# Fitting a nanobody to an acyl carrier protein

A phenylalanine stands on a helix near the start of the target's chain, and all three binding loops of the starting nanobody gather around its ring. The target is an acyl carrier protein from Algoriphagus, or possibly one domain of it. All structures and outcomes here are computed, and none has been checked by experiment.

Target sequence: MNDFSKLRKAVGVFQLYGISLIGNQKKKNLFKDLQMDPVFINGLIFELELALQVEVENEIPLERISPILLIAKFLKNELLASWR

Starting nanobody: QVQLQESGGGLVQAGGSLRLSCAASGRTSSLVAMGWFRKAPGKEREFVAAIDLGVEFAYYADSVKGRFAFSRDNAKNTVYLQMNSLKPEDTAVYYCVAATSDDIDVYDPNGYDYWGQGTQVTVSS

The two are predicted to dock like this:
Amino acid sequence: MNDFSKLRKAVGVFQLYGISLIGNQKKKNLFKDLQMDPVFINGLIFELELALQVEVENEIPLERISPILLIAKFLKNELLASWR
Amino acid sequence: QVQLQESGGGLVQAGGSLRLSCAASGRTSSLVAMGWFRKAPGKEREFVAAIDLGVEFAYYADSVKGRFAFSRDNAKNTVYLQMNSLKPEDTAVYYCVAATSDDIDVYDPNGYDYWGQGTQVTVSS
């Protein structure tokens, strides 16, 4: 699966959860800012693993969990440095 | 169904800057990506840059990272490529491209459905 396709799939999962990736919203904390129950955050992570056909071993703590950090973790992609 | 019109090419001295524009018209709502390829004499078409139109995430060739930047007009289907610190090896015809496929490989010229006519960029030493 190429980089563009991976990003589009990840965006789709966030959209299913009603989570915006526009501008600064991709940096908002899922737990602190969006007040998502950890069960739903785990569900989101599972859906990302399923959509991208990967397993992610490392866990981002609730204190720092945001869409951009999850996407960076799953895609392992330096192109995220150019994403504003 | 989509027409791409490039502009902004020209002659510039090394170290200079140019800004390329690409306006898309027609049935543009199906576009998921736009980008730029370039062709220099004696070389194959080379990926320069592309942008995911939905989330405005940009992809760059290693040879242009830090020197070239995408931007977009908030109002319309126009993308810009700001080209700074230009070098003679940047001399080429630059083609605007656009794609409708959600699983396009942005680096592959064959993945793009629409191509502009091209605009010449010449960087003199």
């Amino acid at each position: 699966m190429n980089d563009f396709s991976k990003l589009r799939k990840a965006v789709g999962v966030f959209q299913l959860y009603g989570i915006s990736l526009i501008g600064n919203q991709k940096k908002k904390n899922l737990f602190k800012d969006l007040q998502m129950d950890p069960v739903f955050i785990n569900g989101l992570i599972f859906e990302l693993e399923l959509a991208l056909q990967v397993e992610v071993e490392n866990e981002i703590p609730l204190e720092r969990i945001s869409p951009i950090l999850l996407i960076a973790k799953f895609l392992k992609n330096e192109l995220l440095a150019s994403w504003r | 169904q989509v027409q791409l019109q490039e502009s902004g090419g020209g002659l510039v001295q090394a170290g200079g800057s140019l800004r390329l524009s690409c306006a898309a018209s027609g049935r543009t709502s199906s576009l998921v990506a736009m980008g730029w390829f370039r062709k220099a004499p004696g070389k194959e078409r080379e990926f320069v840059a592309a942008i995911d139109l939905g989330v405005e995430f940009a992809y760059y060739a290693d040879s242009v990272k830090g020197r070239f930047a995408f931007s977009r007009d908030n109002a319309k289907n126009t993308v810009y490529l700001q080209m700074n610190s230009l070098k003679p090896e940047d001399t080429a015809v630059y083609y605007c491209v656009a794609a409708t496929s959600d699983d396009i490989d942005v680096y592959d010229p064959n993945g793009y459905d629409y191509w502009g006519q091209g605009t010449q960029v010449t960087v003199s030493s």

Numbering runs straight along each chain rather than following an antibody scheme. Target residues are always marked as such; the rest are the binder's. Each round mutates the best design so far, called the incumbent.

## Around target Phe4 and Arg8

Round 1 changes Val32 to Ile in CDR1 and Asp52 to Glu in CDR2. Both original residues rest on target Phe4, and Asp52 forms a salt bridge with target Arg8. Does the pair weaken the interaction?

Result: No, the predicted interaction tightens greatly, and this design becomes the incumbent. Ile32 adds contact with target Arg8, while Glu52 keeps the bridge and also packs against target Leu7 and Arg8. Nearby, Val55 and Glu56 gain contacts with the target loop at Leu21 and Ile22, though a few others lapse. Glutamate's extra reach may help, but neither mutation is tested alone.

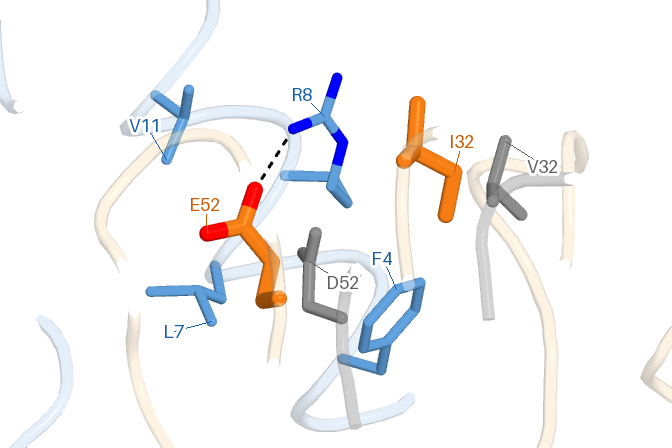
Asp52 to Glu and Val32 to Ile beside target Phe4, Leu7, Arg8 and Val11, with old side chains gray, new ones orange and target residues blue. Dashes in these pictures mark polar contacts in a single prediction; a bond that most other predictions lack is treated as absent in the text.

Round 2 changes Ala58 to Lys in CDR2 and Asp102 to Ser in CDR3. Ala58 has no lasting contact; Asp102 bridges to target Arg8 and makes a backbone hydrogen bond with target Ser5. Would this variant beat the incumbent?

Result: Probably not; it is predicted to fall short. Lys58 only grazes target Ser82 and Trp83. Ser102 keeps the hydrogen bond but cannot form the salt bridge, a plausible source of the loss.

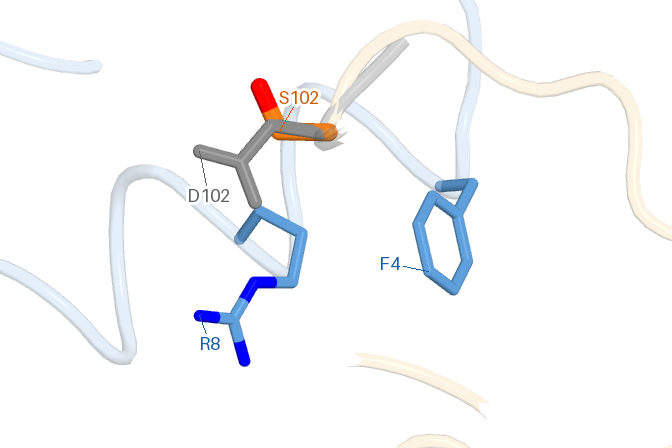
Asp102 to Ser with target Phe4 and Arg8.

Round 3 changes Gly54 to Met in CDR2 and Asp102 to His. Gly54 brushes target Arg8, Val11, Leu21 and Ile22, while Asp102 holds its bridge. How would you characterise the effect?

Result: Unfavourable, as predicted binding suffers. Met54 settles on target Val11 and Leu21, but Val55 loses those same contacts and its backbone hydrogen bond to target Lys26. His102 still touches target Arg8, without the bridge or the bond to target Ser5. Methionine may simply displace its neighbour while histidine gives up a charge pair.

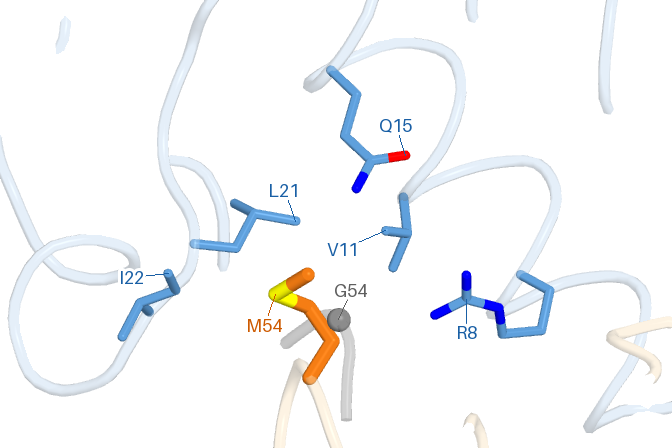
Gly54 to Met with target Arg8, Val11, Gln15, Leu21 and Ile22.

Round 4 changes Glu52 to Thr and Tyr59 to Val, both in CDR2. Each original touches target Phe4, and Glu52 also engages target Leu7 and Arg8. Is the interaction weakened?

Result: Yes, severely, in the prediction. No reliable bound arrangement emerges. Threonine cannot make the salt bridge and valine offers far less surface than tyrosine, so either could be responsible.

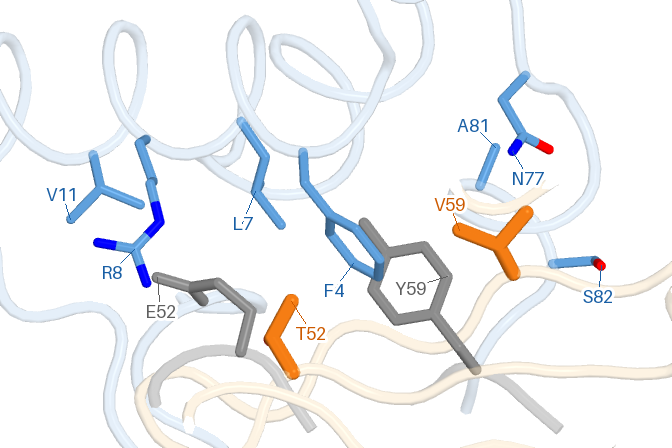
Glu52 to Thr and Tyr59 to Val, with target residues including Phe4, Leu7, Arg8 and Val11.

Round 5 changes Ile32 to Leu and, in CDR3, Tyr107 to Arg. Ile32 lies against target Phe4 and Arg8; Tyr107 makes no persistent contact. If built, would this variant outdo the incumbent?

Result: Probably not; it is expected to fall far short, and its placement is uncertain. Leucine's different branching may fit poorly, or Tyr107 may support the binder's own loop.

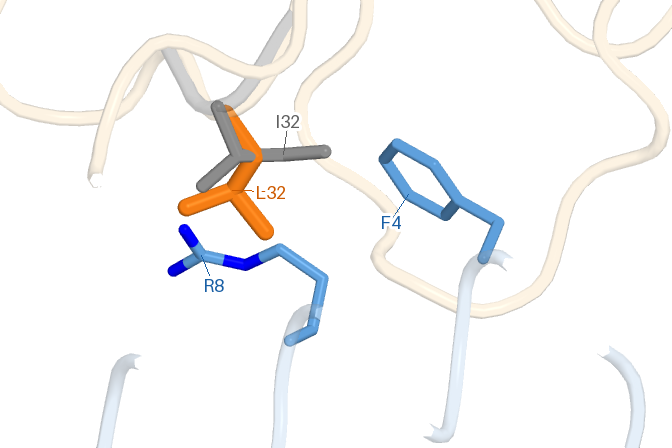
Ile32 to Leu, overlaid on the incumbent's pose, with target Phe4 and Arg8.

## CDR2 and the target surface from Leu7 to Trp83

Round 6 changes Leu53 to Glu. This CDR2 leucine only skims target Ile22. What is the effect on binding?

Result: Strongly unfavourable, by prediction, with no convincing complex. So faint a contact does not explain the loss. Perhaps leucine helps shape CDR2, or a charge is poorly tolerated here.

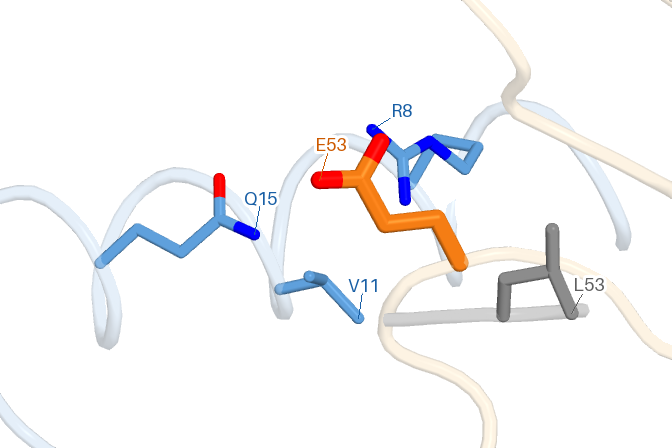
Leu53 to Glu, overlaid on the incumbent's pose, with target Arg8, Val11 and Gln15.

Round 7 changes Ala58 to Thr. The alanine has no regular partner on the target. Does this loosen the interaction?

Result: No, the modelled interaction tightens, and Thr58 is carried forward. It touches target Trp83 lightly, while Val106 slips off target Phe4. These contacts hardly explain the gain; threonine's preference for an extended backbone may steady this stretch.

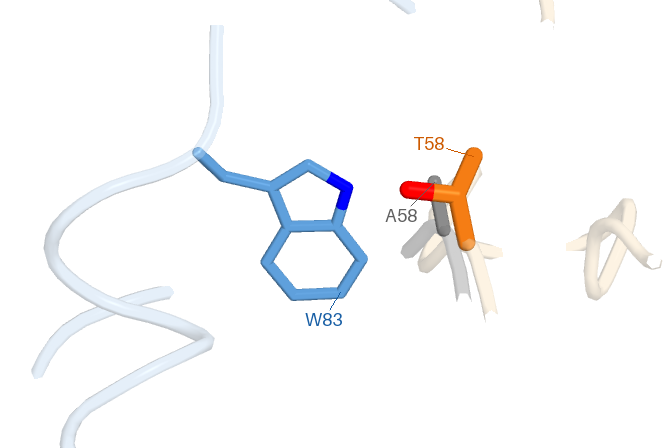
Ala58 to Thr with target Trp83.

Round 8 changes Phe57 to Asp in CDR2 and Asp102 to Glu. Phe57 nestles among target Leu7, Leu79, Leu80 and Trp83, and Asp102 pairs with target Arg8. Would the variant bind better than the incumbent?

Result: Probably not; it is predicted to be far worse and finds no dependable pose. Putting a carboxylate in place of a ring among greasy side chains is the likelier cause, though Glu102 may contribute.

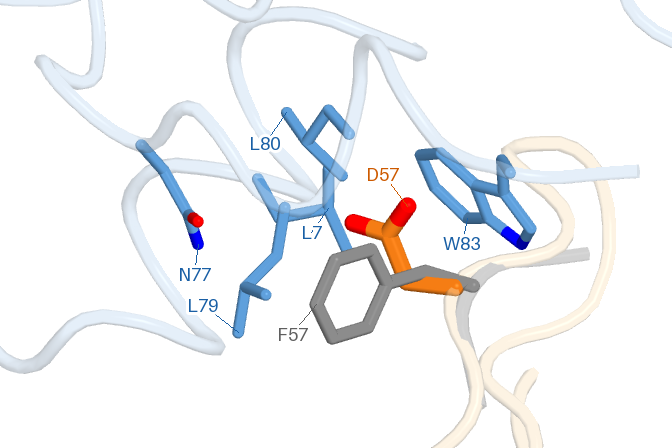
Phe57 to Asp, overlaid on the incumbent's pose, with target Leu7, Asn77, Leu79, Leu80 and Trp83.

## The loops along the target's first helix

Round 9 changes Val106 to Leu in CDR3. In the incumbent, this valine has no steady contact. How does binding respond?

Result: Unfavourably; computed binding declines. Leu106 does reach target Phe4, so the contacts alone do not account for the drop. With Ile32 on the same ring, the space may be crowded.

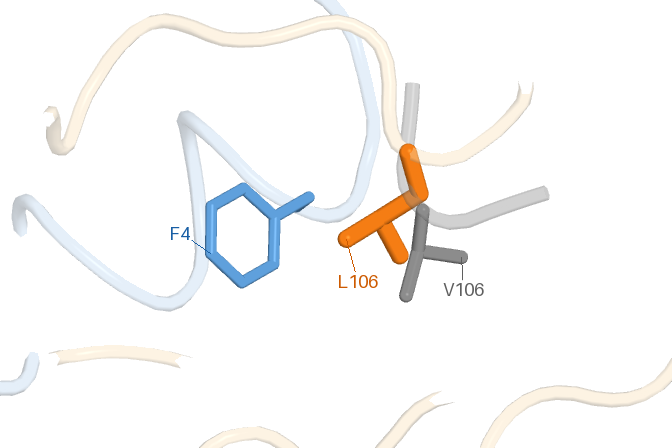
Val106 to Leu with target Phe4.

Round 10 changes Ile32 to Trp and Gly54 to Met. Ile32 meets target Phe4 and Arg8, and Gly54 lies lightly against target Arg8, Val11, Leu21 and Ile22. Do these mutations weaken the interaction?

Result: Yes, the predicted weakening is large, and the binder cannot be placed with confidence. Both mutations add bulk close to the helix, which probably lacks room for it.

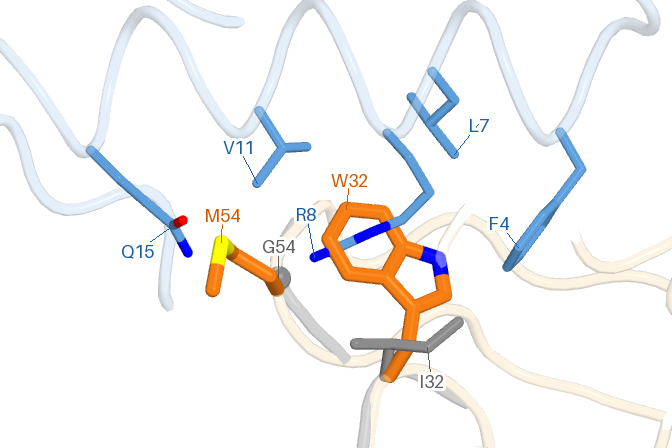
Gly54 to Met and Ile32 to Trp, overlaid on the incumbent's pose, with target Phe4, Leu7, Arg8, Val11 and Gln15.

Round 11 changes Gly54 to Met and Asp102 to Val. The glycine sits near target Val11, and the aspartate bonds with target Ser5 and Arg8. Would this version overtake the incumbent?

Result: Probably not; it is expected to trail far behind, with no trustworthy pose. As in round 3, added bulk comes with a lost negative charge, and their effects cannot be separated.

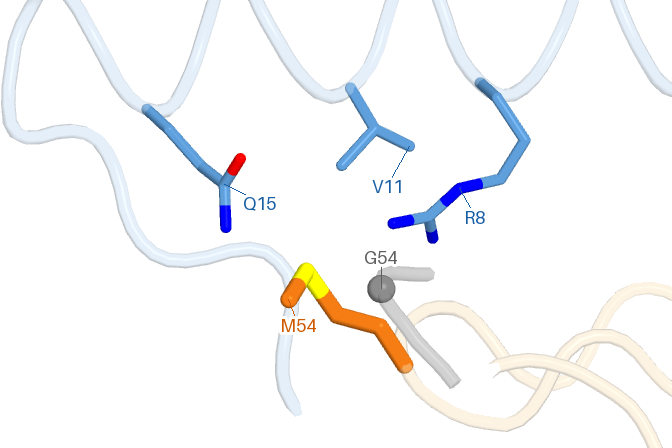
Gly54 to Met with target Arg8, Val11 and Gln15.

Round 12 changes Ala33 to Pro in CDR1 and Gly54 to Leu. Ala33 touches target Phe4, while Gly54 makes only glancing contacts. How would you describe the effect?

Result: Very unfavourable; predicted binding collapses and no clear complex forms. Proline may distort the backbone beside the ring, and leucine may overfill the glycine's space.

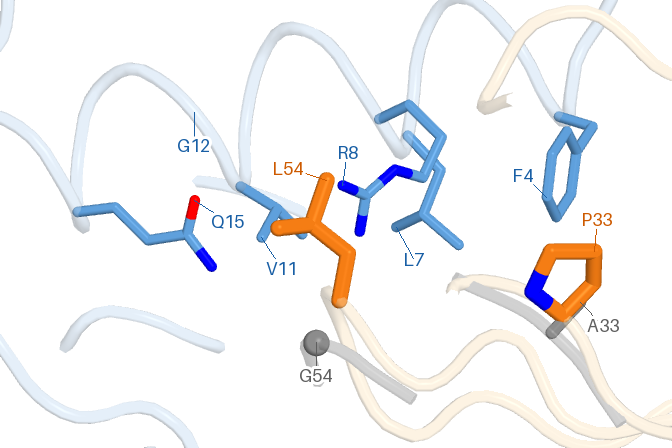
Gly54 to Leu and Ala33 to Pro, overlaid on the incumbent's pose, with target residues including Phe4, Arg8, Val11 and Gly12.

## The tip of CDR2

Round 13 changes Val55 to Thr. The valine packs against target Leu7, Val11, Leu21, Lys26 and Trp83, and makes a backbone hydrogen bond with target Lys26. Does the swap weaken the interaction?

Result: Yes, and by a wide predicted margin. Thr55 keeps the hydrogen bond but packs only against target Leu21 and Trp83. Glu56 lets go of target Ile22 and Phe57 of target Leu80, although Val106 regains target Phe4. Threonine has nearly valine's shape, so the likely problem is a hydroxyl in an oily pocket.

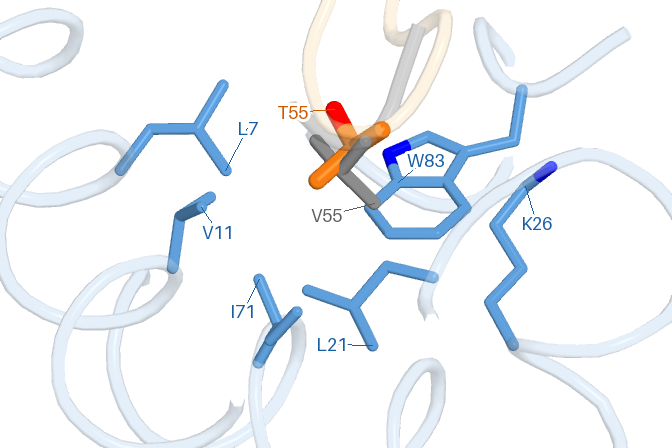
Val55 to Thr with target Leu7, Val11, Leu21, Lys26, Ile71 and Trp83.

Round 14 changes Glu52 to Ile and Glu56 to Tyr. Glu52 bridges to target Arg8. Glu56 bridges to target Lys26, touches target Ile22, and hydrogen bonds with target Gly23 and Trp83. Would this variant come out ahead?

Result: Probably not; the prediction puts it far behind, without a settled pose. Neither replacement carries a charge, so losing both salt bridges is a reasonable explanation.

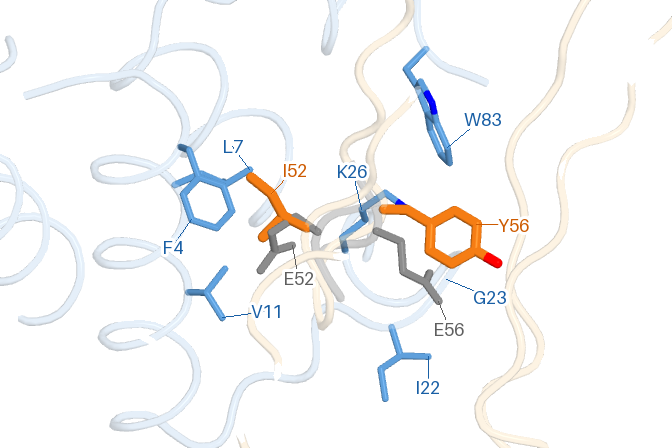
Glu56 to Tyr and Glu52 to Ile, with target residues including Phe4, Leu7, Ile22, Gly23, Lys26 and Trp83.

## CDR1 and CDR3 at target Phe4

Round 15 changes Ala33 to Val and Asp102 to Glu. Ala33 rests on target Phe4, and Asp102 engages target Ser5 and Arg8. What does this do to binding?

Result: Modelled binding suffers badly, and no credible pose is found. The charge is conserved, yet both side chains grow. Valine may crowd the ring, or glutamate may be too long for the bridge.

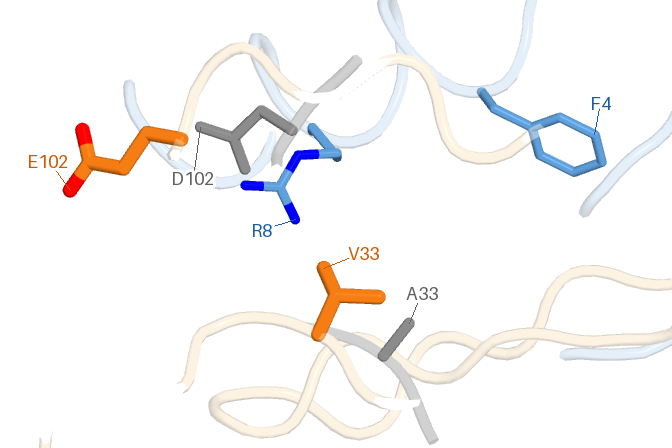
Asp102 to Glu and Ala33 to Val with target Phe4 and Arg8.

Round 16 changes Ile32 to Val and Val106 to Leu. Ile32 contacts target Phe4 and Arg8, while Val106 has no consistent partner. Does the combination weaken the interaction?

Result: No, the predicted interaction tightens, and both mutations are kept. Val32 retains both contacts and Leu106 reaches target Phe4, although Val55 leaves target Val11 and Glu56 leaves target Ile22 and Gly23. Leu106 alone fared worse in round 9, so trimming position 32 may make room for it. Val32 is not tested alone in this background.

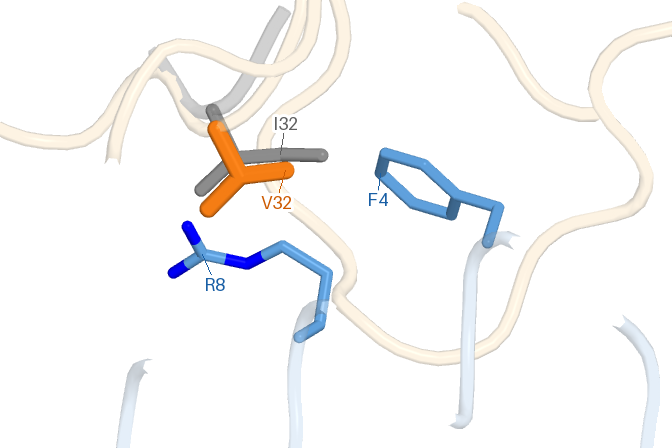
Ile32 to Val with target Phe4 and Arg8.

## What this target wants

The round 16 design is the best overall, with a confidently modelled interface and predicted binding far better than the start. Its net mutations are Asp52 to Glu, Ala58 to Thr and Val106 to Leu.

Final nanobody: QVQLQESGGGLVQAGGSLRLSCAASGRTSSLVAMGWFRKAPGKEREFVAAIELGVEFTYYADSVKGRFAFSRDNAKNTVYLQMNSLKPEDTAVYYCVAATSDDIDLYDPNGYDYWGQGTQVTVSS

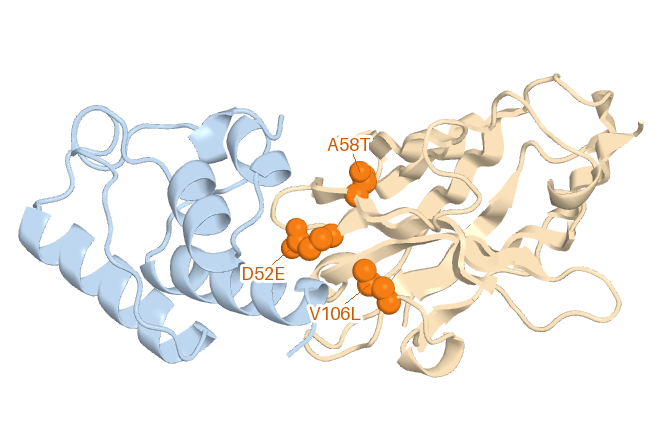
The whole final complex, with the target pale blue, the binder pale orange and side chains that differ from the start as orange spheres.

The predictions favour a snug, largely nonpolar collar around target Phe4, built from Val32, Ala33, Tyr59, Ile104 and Leu106. Sizes seem to matter jointly: leucine at 106 does well alongside valine at 32 and poorly alongside isoleucine.

They also favour two acids at target Arg8, glutamate at 52 and aspartate at 102. Along CDR2, they favour valine at 55 against target Leu7, Leu21 and Ile68, an aromatic ring at 57 among the target's leucines and Trp83, and threonine at 58 beside that tryptophan.

The clearest things to avoid are a polar side chain at 55 and an acid in place of Leu53, since each alone sharply lowers predicted binding. Replacing Gly54, enlarging Ala33, putting leucine or tryptophan at 32, charging position 57 and altering the acids at 52, 56 or 102 also look unwise, though that evidence comes only from paired mutations.